# Mutating a minibinder against a Nocardia MarR family regulator

The target was a MarR family winged helix-turn-helix transcriptional regulator from Nocardia.

Target sequence: MSTTGDHTHIGLNEHPTFLLAQLGVHTTEQFAARLGPLGIQPRHVAVLSTLLDRDGLSQQQLCESLHIHRNVMVGMVDDLERRGLVERKKHPVQRRAHALHVLPAGQQLLREAERILDTYEAELLDAFETEERRSLLDLLQRLGVRSGVRAASNPDRGACAAGDPAHD

Starting binder sequence: GSEEIAEEIIREISENVKNYQEDDVSQAKFNHLKVYVREMKPHLTDEDKQRIIDVLDEYIAELEKEGKGGELIDFLKDLKEILLS

The predicted pose of the binder on its target:
């Protein structure tokens, strides 16, 4: 059985960066659709997860950590607060800032979102052997660290070297 | 060739502007198109790069005039920077 075409021409299918971008669209679409019944987007999950890891961040710190525009973050935090998922308190040090905290309802919603992600991920990776799944995870984690991509719940999170300001 | 690649990129820019939402799906699509443009850049003539830049400038000017779409404007500016670099 012959394969059609030489997929090694100037085909972008031979470039991991393009494949990662394509898969990023697919996985984001799938996760967003599955979160629909919860009334949240993947970026809301990222906010809740980040605050659960680092309680008391300000909106500015969240924007910097997640690379989300301030005006978009304001709207997301307002929505989460209105729904009783987070609360804002006066920042203990920065008088003009508020510290954000995940409330029990927000923790519950995050757990449900994580179950949805786990189910989708199991479906996505269904065709791969256990060792292949482990290798994929390892490679992606290593790429994330080298590229400065933040990895929540990563075992190395305490060794934060992504900024690498020590050069010079 | 180059003209065909440029026309595809212009179509993708138009679709991203038309369908833009303040959500993660739009951001993922922005990133995908940025990667695509970066990979295709060596195959574009200067003339065709300029055609794409002119389209980007038109969208940026329209959005800035209306005071809309900060994330969308940033994306269009990112594409322009890729082509100019």

Every structure and effect reported here came from computer prediction of the interface, and none was measured.

## V35F

V35F, in the binder's second helix, gave a predicted loss. The valine had rested against target F18 and A21. Phenylalanine kept both contacts and reached target T17, but the binder shifted, and its H32 and Y36 lost contact with F18. The ring probably made room for itself at its neighbours' expense. The starting sequence remained the working design.

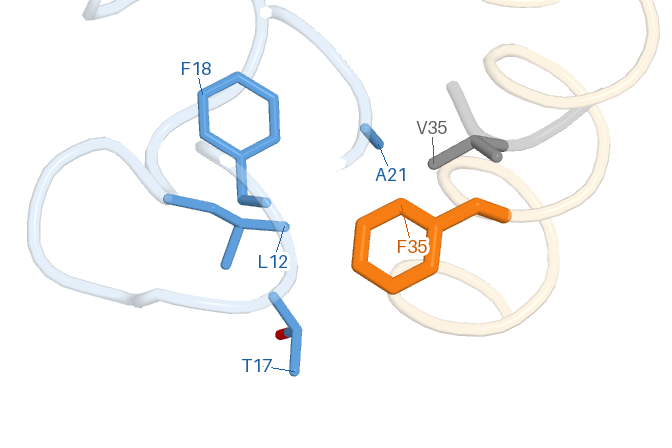
V35F beside target L12, T17, F18 and A21, with the old side chain in gray, the new one in orange and target residues in blue. Dashes in these pictures mark polar contacts in a single prediction; the text goes by what most predictions agree on, which may be fewer bonds.

## E71K

A large predicted loss followed E71K, in the fourth helix. The glutamate had formed a salt bridge with target R43 and lain against target H69 and V72. With lysine, the binder could not be placed reliably. Reversing the charge presumably turned attraction to the arginine into repulsion.

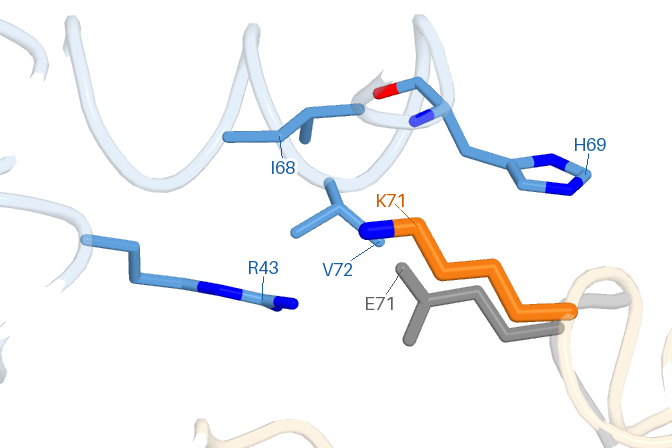
E71K, overlaid on the earlier design's pose, with target R43, I68, H69 and V72.

## E39S

E39S, in the second helix, left the prediction essentially unchanged and was not kept. Glutamate had leaned on target L12, which serine only grazed, and binder H32 lost its contact with target F18. The glutamate apparently contributed little beside this nonpolar residue.

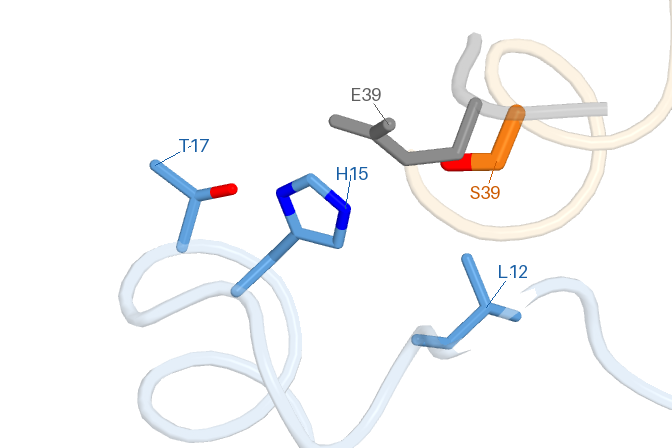
E39S with target L12, H15 and T17.

## A28S and K29R

Together, A28S and K29R in the second helix caused a large predicted loss. Binder A28 had sat against target V25 and T28, while K29 touched the same valine and paired with target E29. The variant had no dependable pose. A hydroxyl may have suited the close packing poorly, or arginine may have fitted less well than lysine, but the two effects could not be separated.

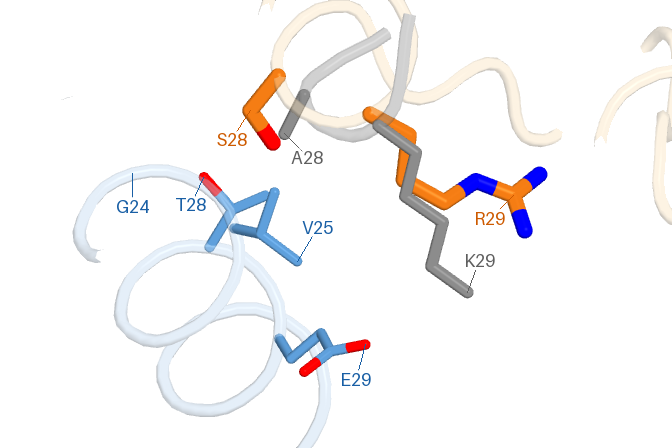
A28S and K29R, overlaid on the earlier design's pose, with target G24, V25, T28 and E29.

## D24S

The second-helix mutation D24S produced a predicted loss. Aspartate had touched target P42 and R43, making both a salt bridge to the arginine and a hydrogen bond to its backbone. The serine variant's placement was uncertain. Serine can form hydrogen bonds, but it is shorter and uncharged, which probably left it unable to fill both roles.

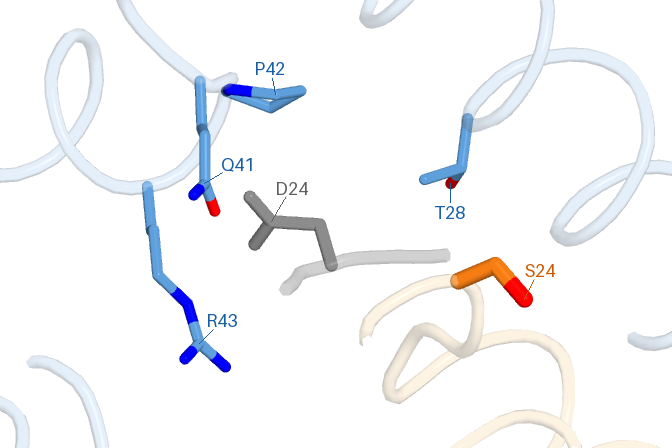
D24S, overlaid on the earlier design's pose, with target T28, Q41, P42 and R43.

## E22D and H32A

Combining E22D with H32A made no appreciable predicted difference, and neither was retained. In a binder loop, E22 had only brushed target Q41, R43 and V72. Aspartate settled against V72, while binder E71 lost that contact. In the second helix, H32 had touched target F18, A21, Q22 and V25, of which alanine reached only A21. Either the histidine was worth little despite its reach, or the loop mutation compensated for its removal.

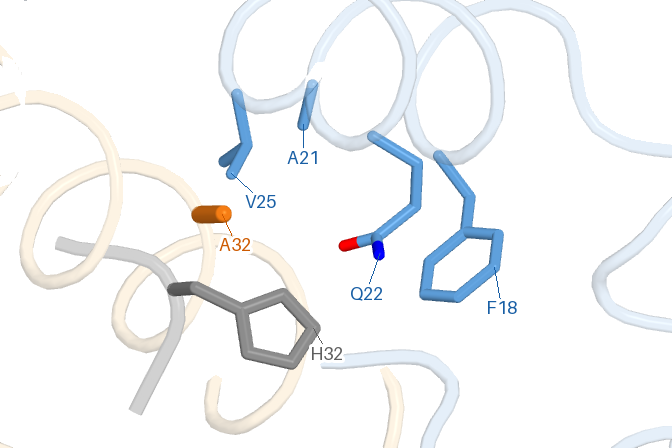
H32A with target F18, A21, Q22 and V25.

## K29R and D74I

K29R paired with D74I brought a predicted loss. The lysine had contacted target V25 and E29, and D74, in the fourth helix, had hydrogen-bonded to target H69. No trustworthy pose emerged. Arginine preserves the positive charge, whereas an isoleucine side chain cannot hydrogen-bond, but either mutation could have been responsible.

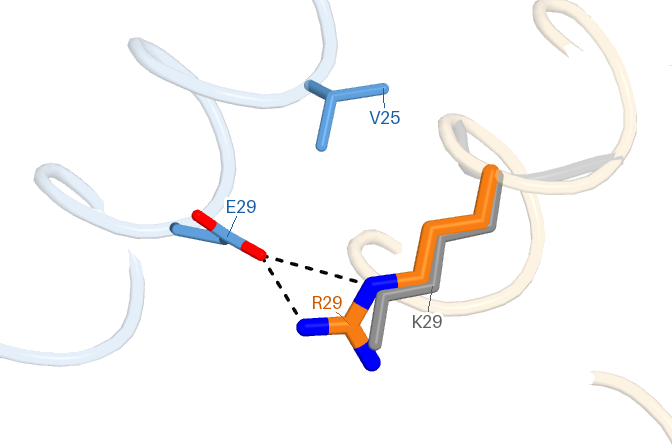
K29R with target V25 and E29.

## A28G and D74L

The variant carrying A28G and D74L suffered a large predicted loss, and its position on the target was unresolved. Glycine removed the methyl group that had met target V25 and T28, and it also tends to destabilize helices. Leucine removed the carboxylate that had bonded to target H69. Both were plausible causes.

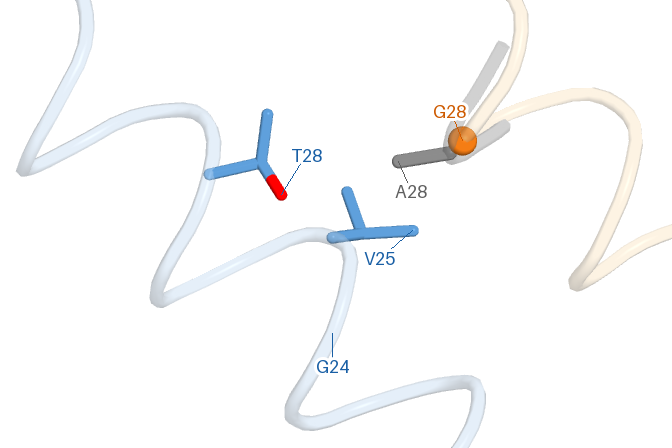
A28G, overlaid on the earlier design's pose, with target G24, V25 and T28.

## E71Q

E71Q led to a large predicted loss. Glutamine is close to glutamate in size and can still hydrogen-bond, but it cannot form the salt bridge to target R43, and the binder again lacked a reliable placement. Taken with E71K, this suggested that the negative charge itself mattered.

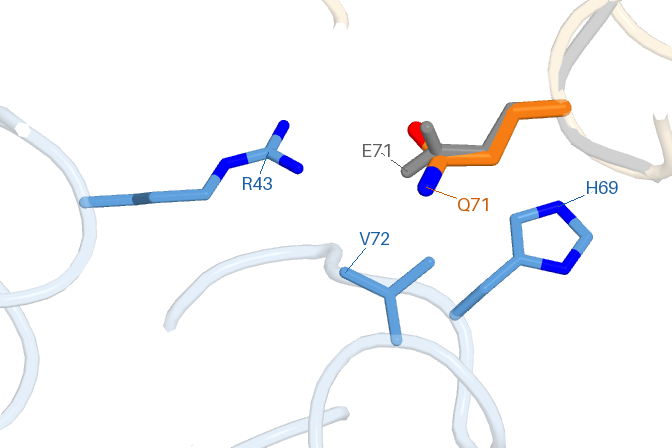
E71Q, overlaid on the earlier design's pose, with target R43, H69 and V72.

## E22L and A28K

Introducing E22L and A28K resulted in a large predicted loss, with no convincing pose. The loop glutamate had been only marginally in contact, whereas the alanine had lain directly against target V25 and T28. Crowding by the long, charged lysine was a reasonable explanation, though the leucine could not be excluded.

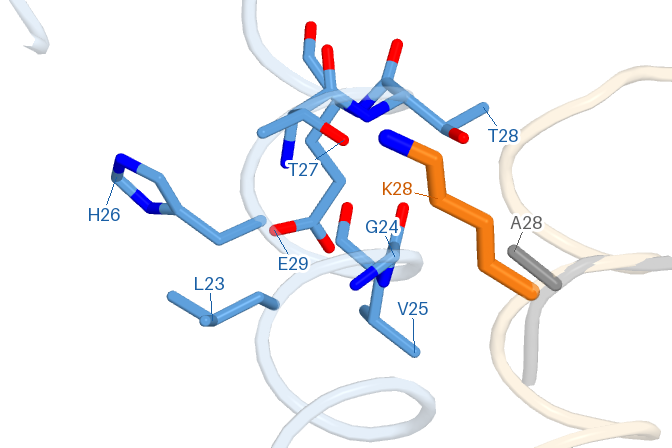
A28K, overlaid on the earlier design's pose, with target residues L23 through E29, including V25 and T28.

## V35W

With V35W, the predicted loss was large. Valine had fitted against target F18 and A21, but the tryptophan variant could not be positioned with confidence. Since the smaller phenylalanine had already shifted the binder, the site appeared to have little room for aromatic rings.

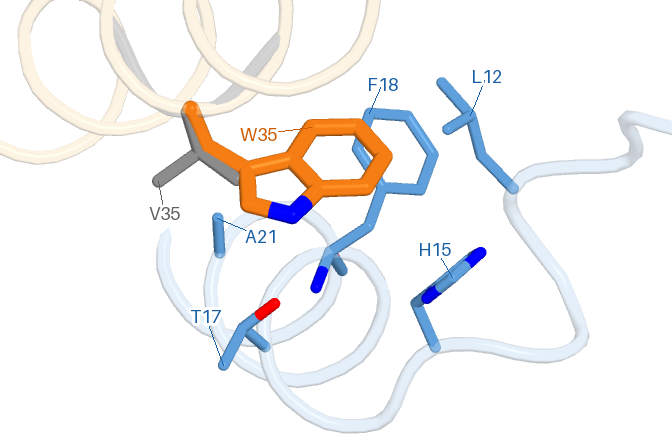
V35W, overlaid on the earlier design's pose, with target L12, H15, T17, F18 and A21.

## A28L

On its own, A28L caused a large predicted loss and left the pose uncertain. Leucine is nonpolar and favors helices, as alanine does, so bulk against target V25 and T28 was the likely problem. Serine, glycine and lysine had also appeared here in losing variants, although each came with a second mutation.

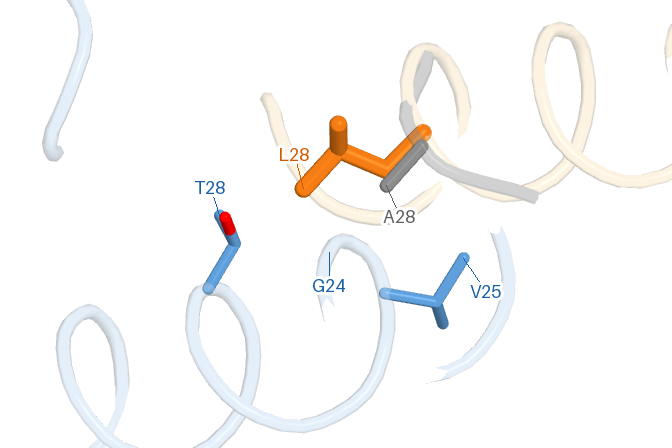
A28L with target G24, V25 and T28.

## D23Y

The loop mutation D23Y gave a large predicted loss. Aspartate had made only glancing contact with target Q41 and R43, yet the tyrosine variant had no reliable placement. Such faint contacts did not explain the result. The aspartate may have shaped the loop or added useful negative charge near R43.

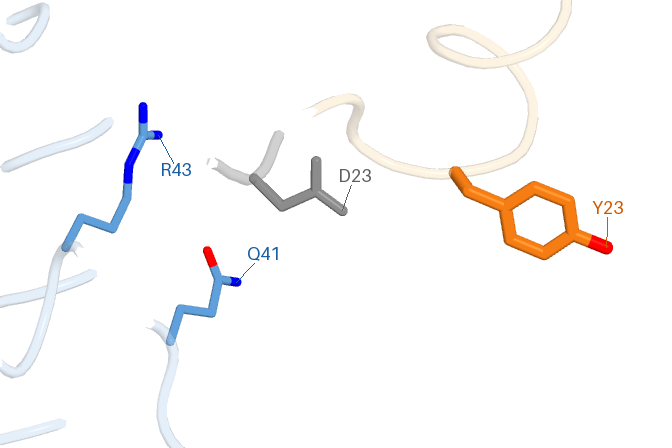
D23Y, overlaid on the earlier design's pose, with target Q41 and R43.

## H32L

H32L yielded a predicted gain and became the working design. Leucine touched the same target residues as histidine: F18, A21, Q22 and V25. The benefit therefore probably came from chemistry, with a hydrocarbon side chain suiting this mostly nonpolar patch better than a polar ring. That reading also fitted the earlier variant containing H32A, which had shed the polar ring but much of the packing too.

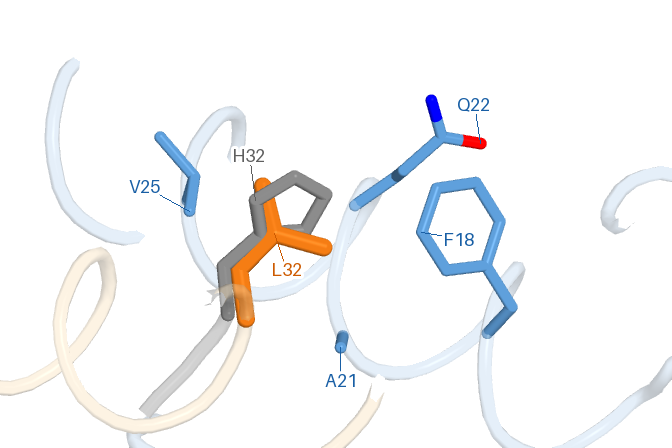
H32L with target F18, A21, Q22 and V25.

## K29I

Added to the new working design, K29I produced a predicted loss. In this background the lysine lay against target V25, although its salt bridge to target E29 was not evident. Isoleucine only skimmed target M1 and V25, and a new hydrogen bond from binder Q27 to target R43 did not make up the difference. The shorter, branched side chain probably lacked useful reach, and it offered no charge to complement E29.

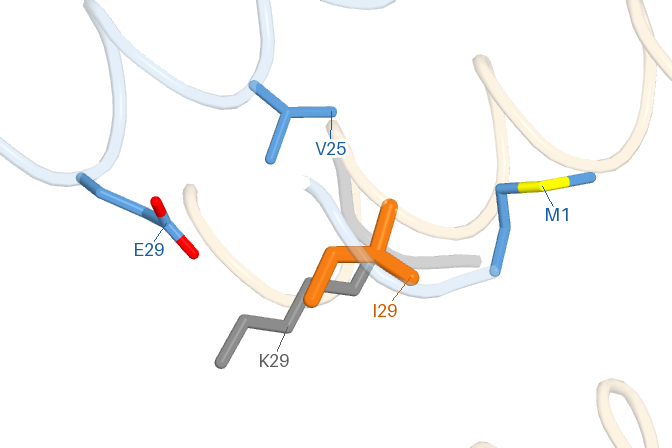
K29I with target M1, V25 and E29.

## Y36V and L63A

A predicted gain came from Y36V and L63A, and both joined the working design. In the second helix, valine preserved the tyrosine's contacts with target L12 and F18, and binder E39 gained a hydrogen bond to target T17. Position 63, in the third helix, had no consistent target contact before or after. The smaller valine may have let the helix seat better, but an indirect effect of L63A was also possible.

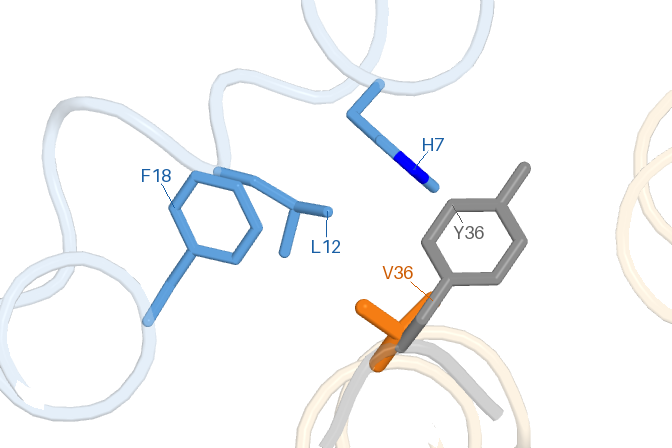
Y36V with target H7, L12 and F18.

## E39I

E39I brought a further predicted gain and was carried forward. Glutamate had touched target L12 and hydrogen-bonded to target T17. Isoleucine gave up that bond, kept L12 and added contact with target H15. Serine had made no difference here in the starting design, so the benefit seemed to lie in added nonpolar packing rather than simply in removing the charge.

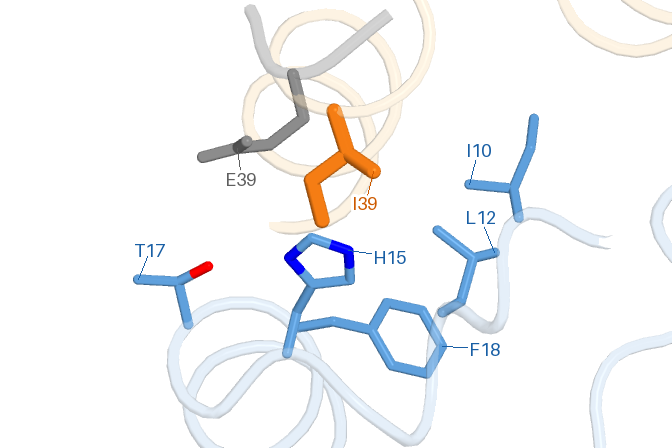
E39I with target I10, L12, H15, T17 and F18.

## Q27D and K29Y

The second-helix pair Q27D and K29Y gave a predicted loss and was not adopted. Glutamine had scarcely reached target R43, while aspartate formed a salt bridge with it. Tyrosine kept contact with target V25 and lay against target E29, but replaced the lysine's salt bridge to E29, present in this working design, with a hydrogen bond. That exchange may have outweighed the new ion pair, though neither mutation was tested alone.

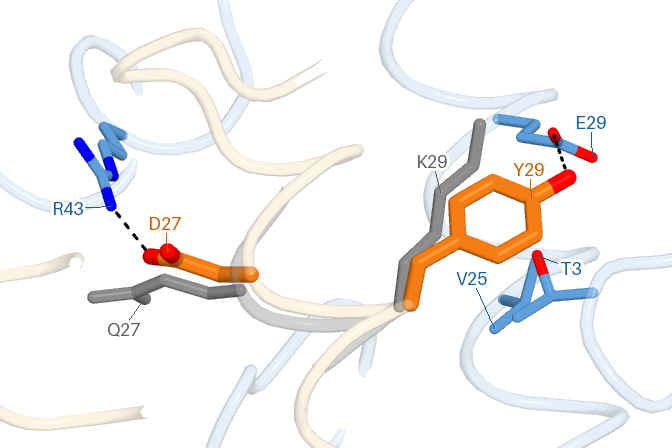
Q27D and K29Y with target T3, V25, E29 and R43.

## What the target wants from a binder

The best design carried H32L, Y36V, E39I and L63A. It showed a large predicted gain over the start, with a confidently modelled interface.

Final binder sequence: GSEEIAEEIIREISENVKNYQEDDVSQAKFNLLKVVVRIMKPHLTDEDKQRIIDVLDEYIAEAEKEGKGGELIDFLKDLKEILLS

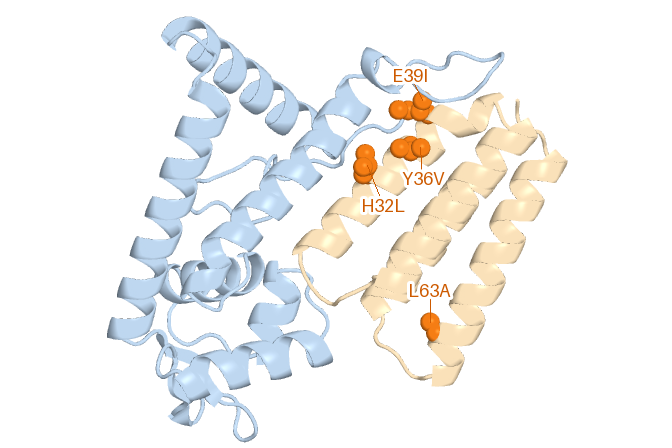
The final complex, with the target in pale blue, the binder in pale orange and the side chains that differ from the start as orange spheres.

The predictions favored a nonpolar face along the binder's second helix. Binder L32, V35 and V36 gathered around target F18, and I39 met target L12 and H15. Binder M40 also touched L12 and joined binder I5 and H43 around target I10, while binder V25 rested on target T28 and E29, though those four positions went untested. Moderately sized aliphatic side chains were preferred at 32, 35 and 39, and alanine at 28, facing target V25 and T28.

Beyond this face, the predictions favored keeping acidic residues at binder positions 24 and 71, both paired with target R43, and lysine at 29, near target V25 and E29. Binder D74 supplied a hydrogen bond to target H69, but its value was never isolated. The changes to avoid were extra bulk at 28, aromatic rings at 35, tyrosine in place of the loop's D23, and removal of the charges at 24, 29 and 71.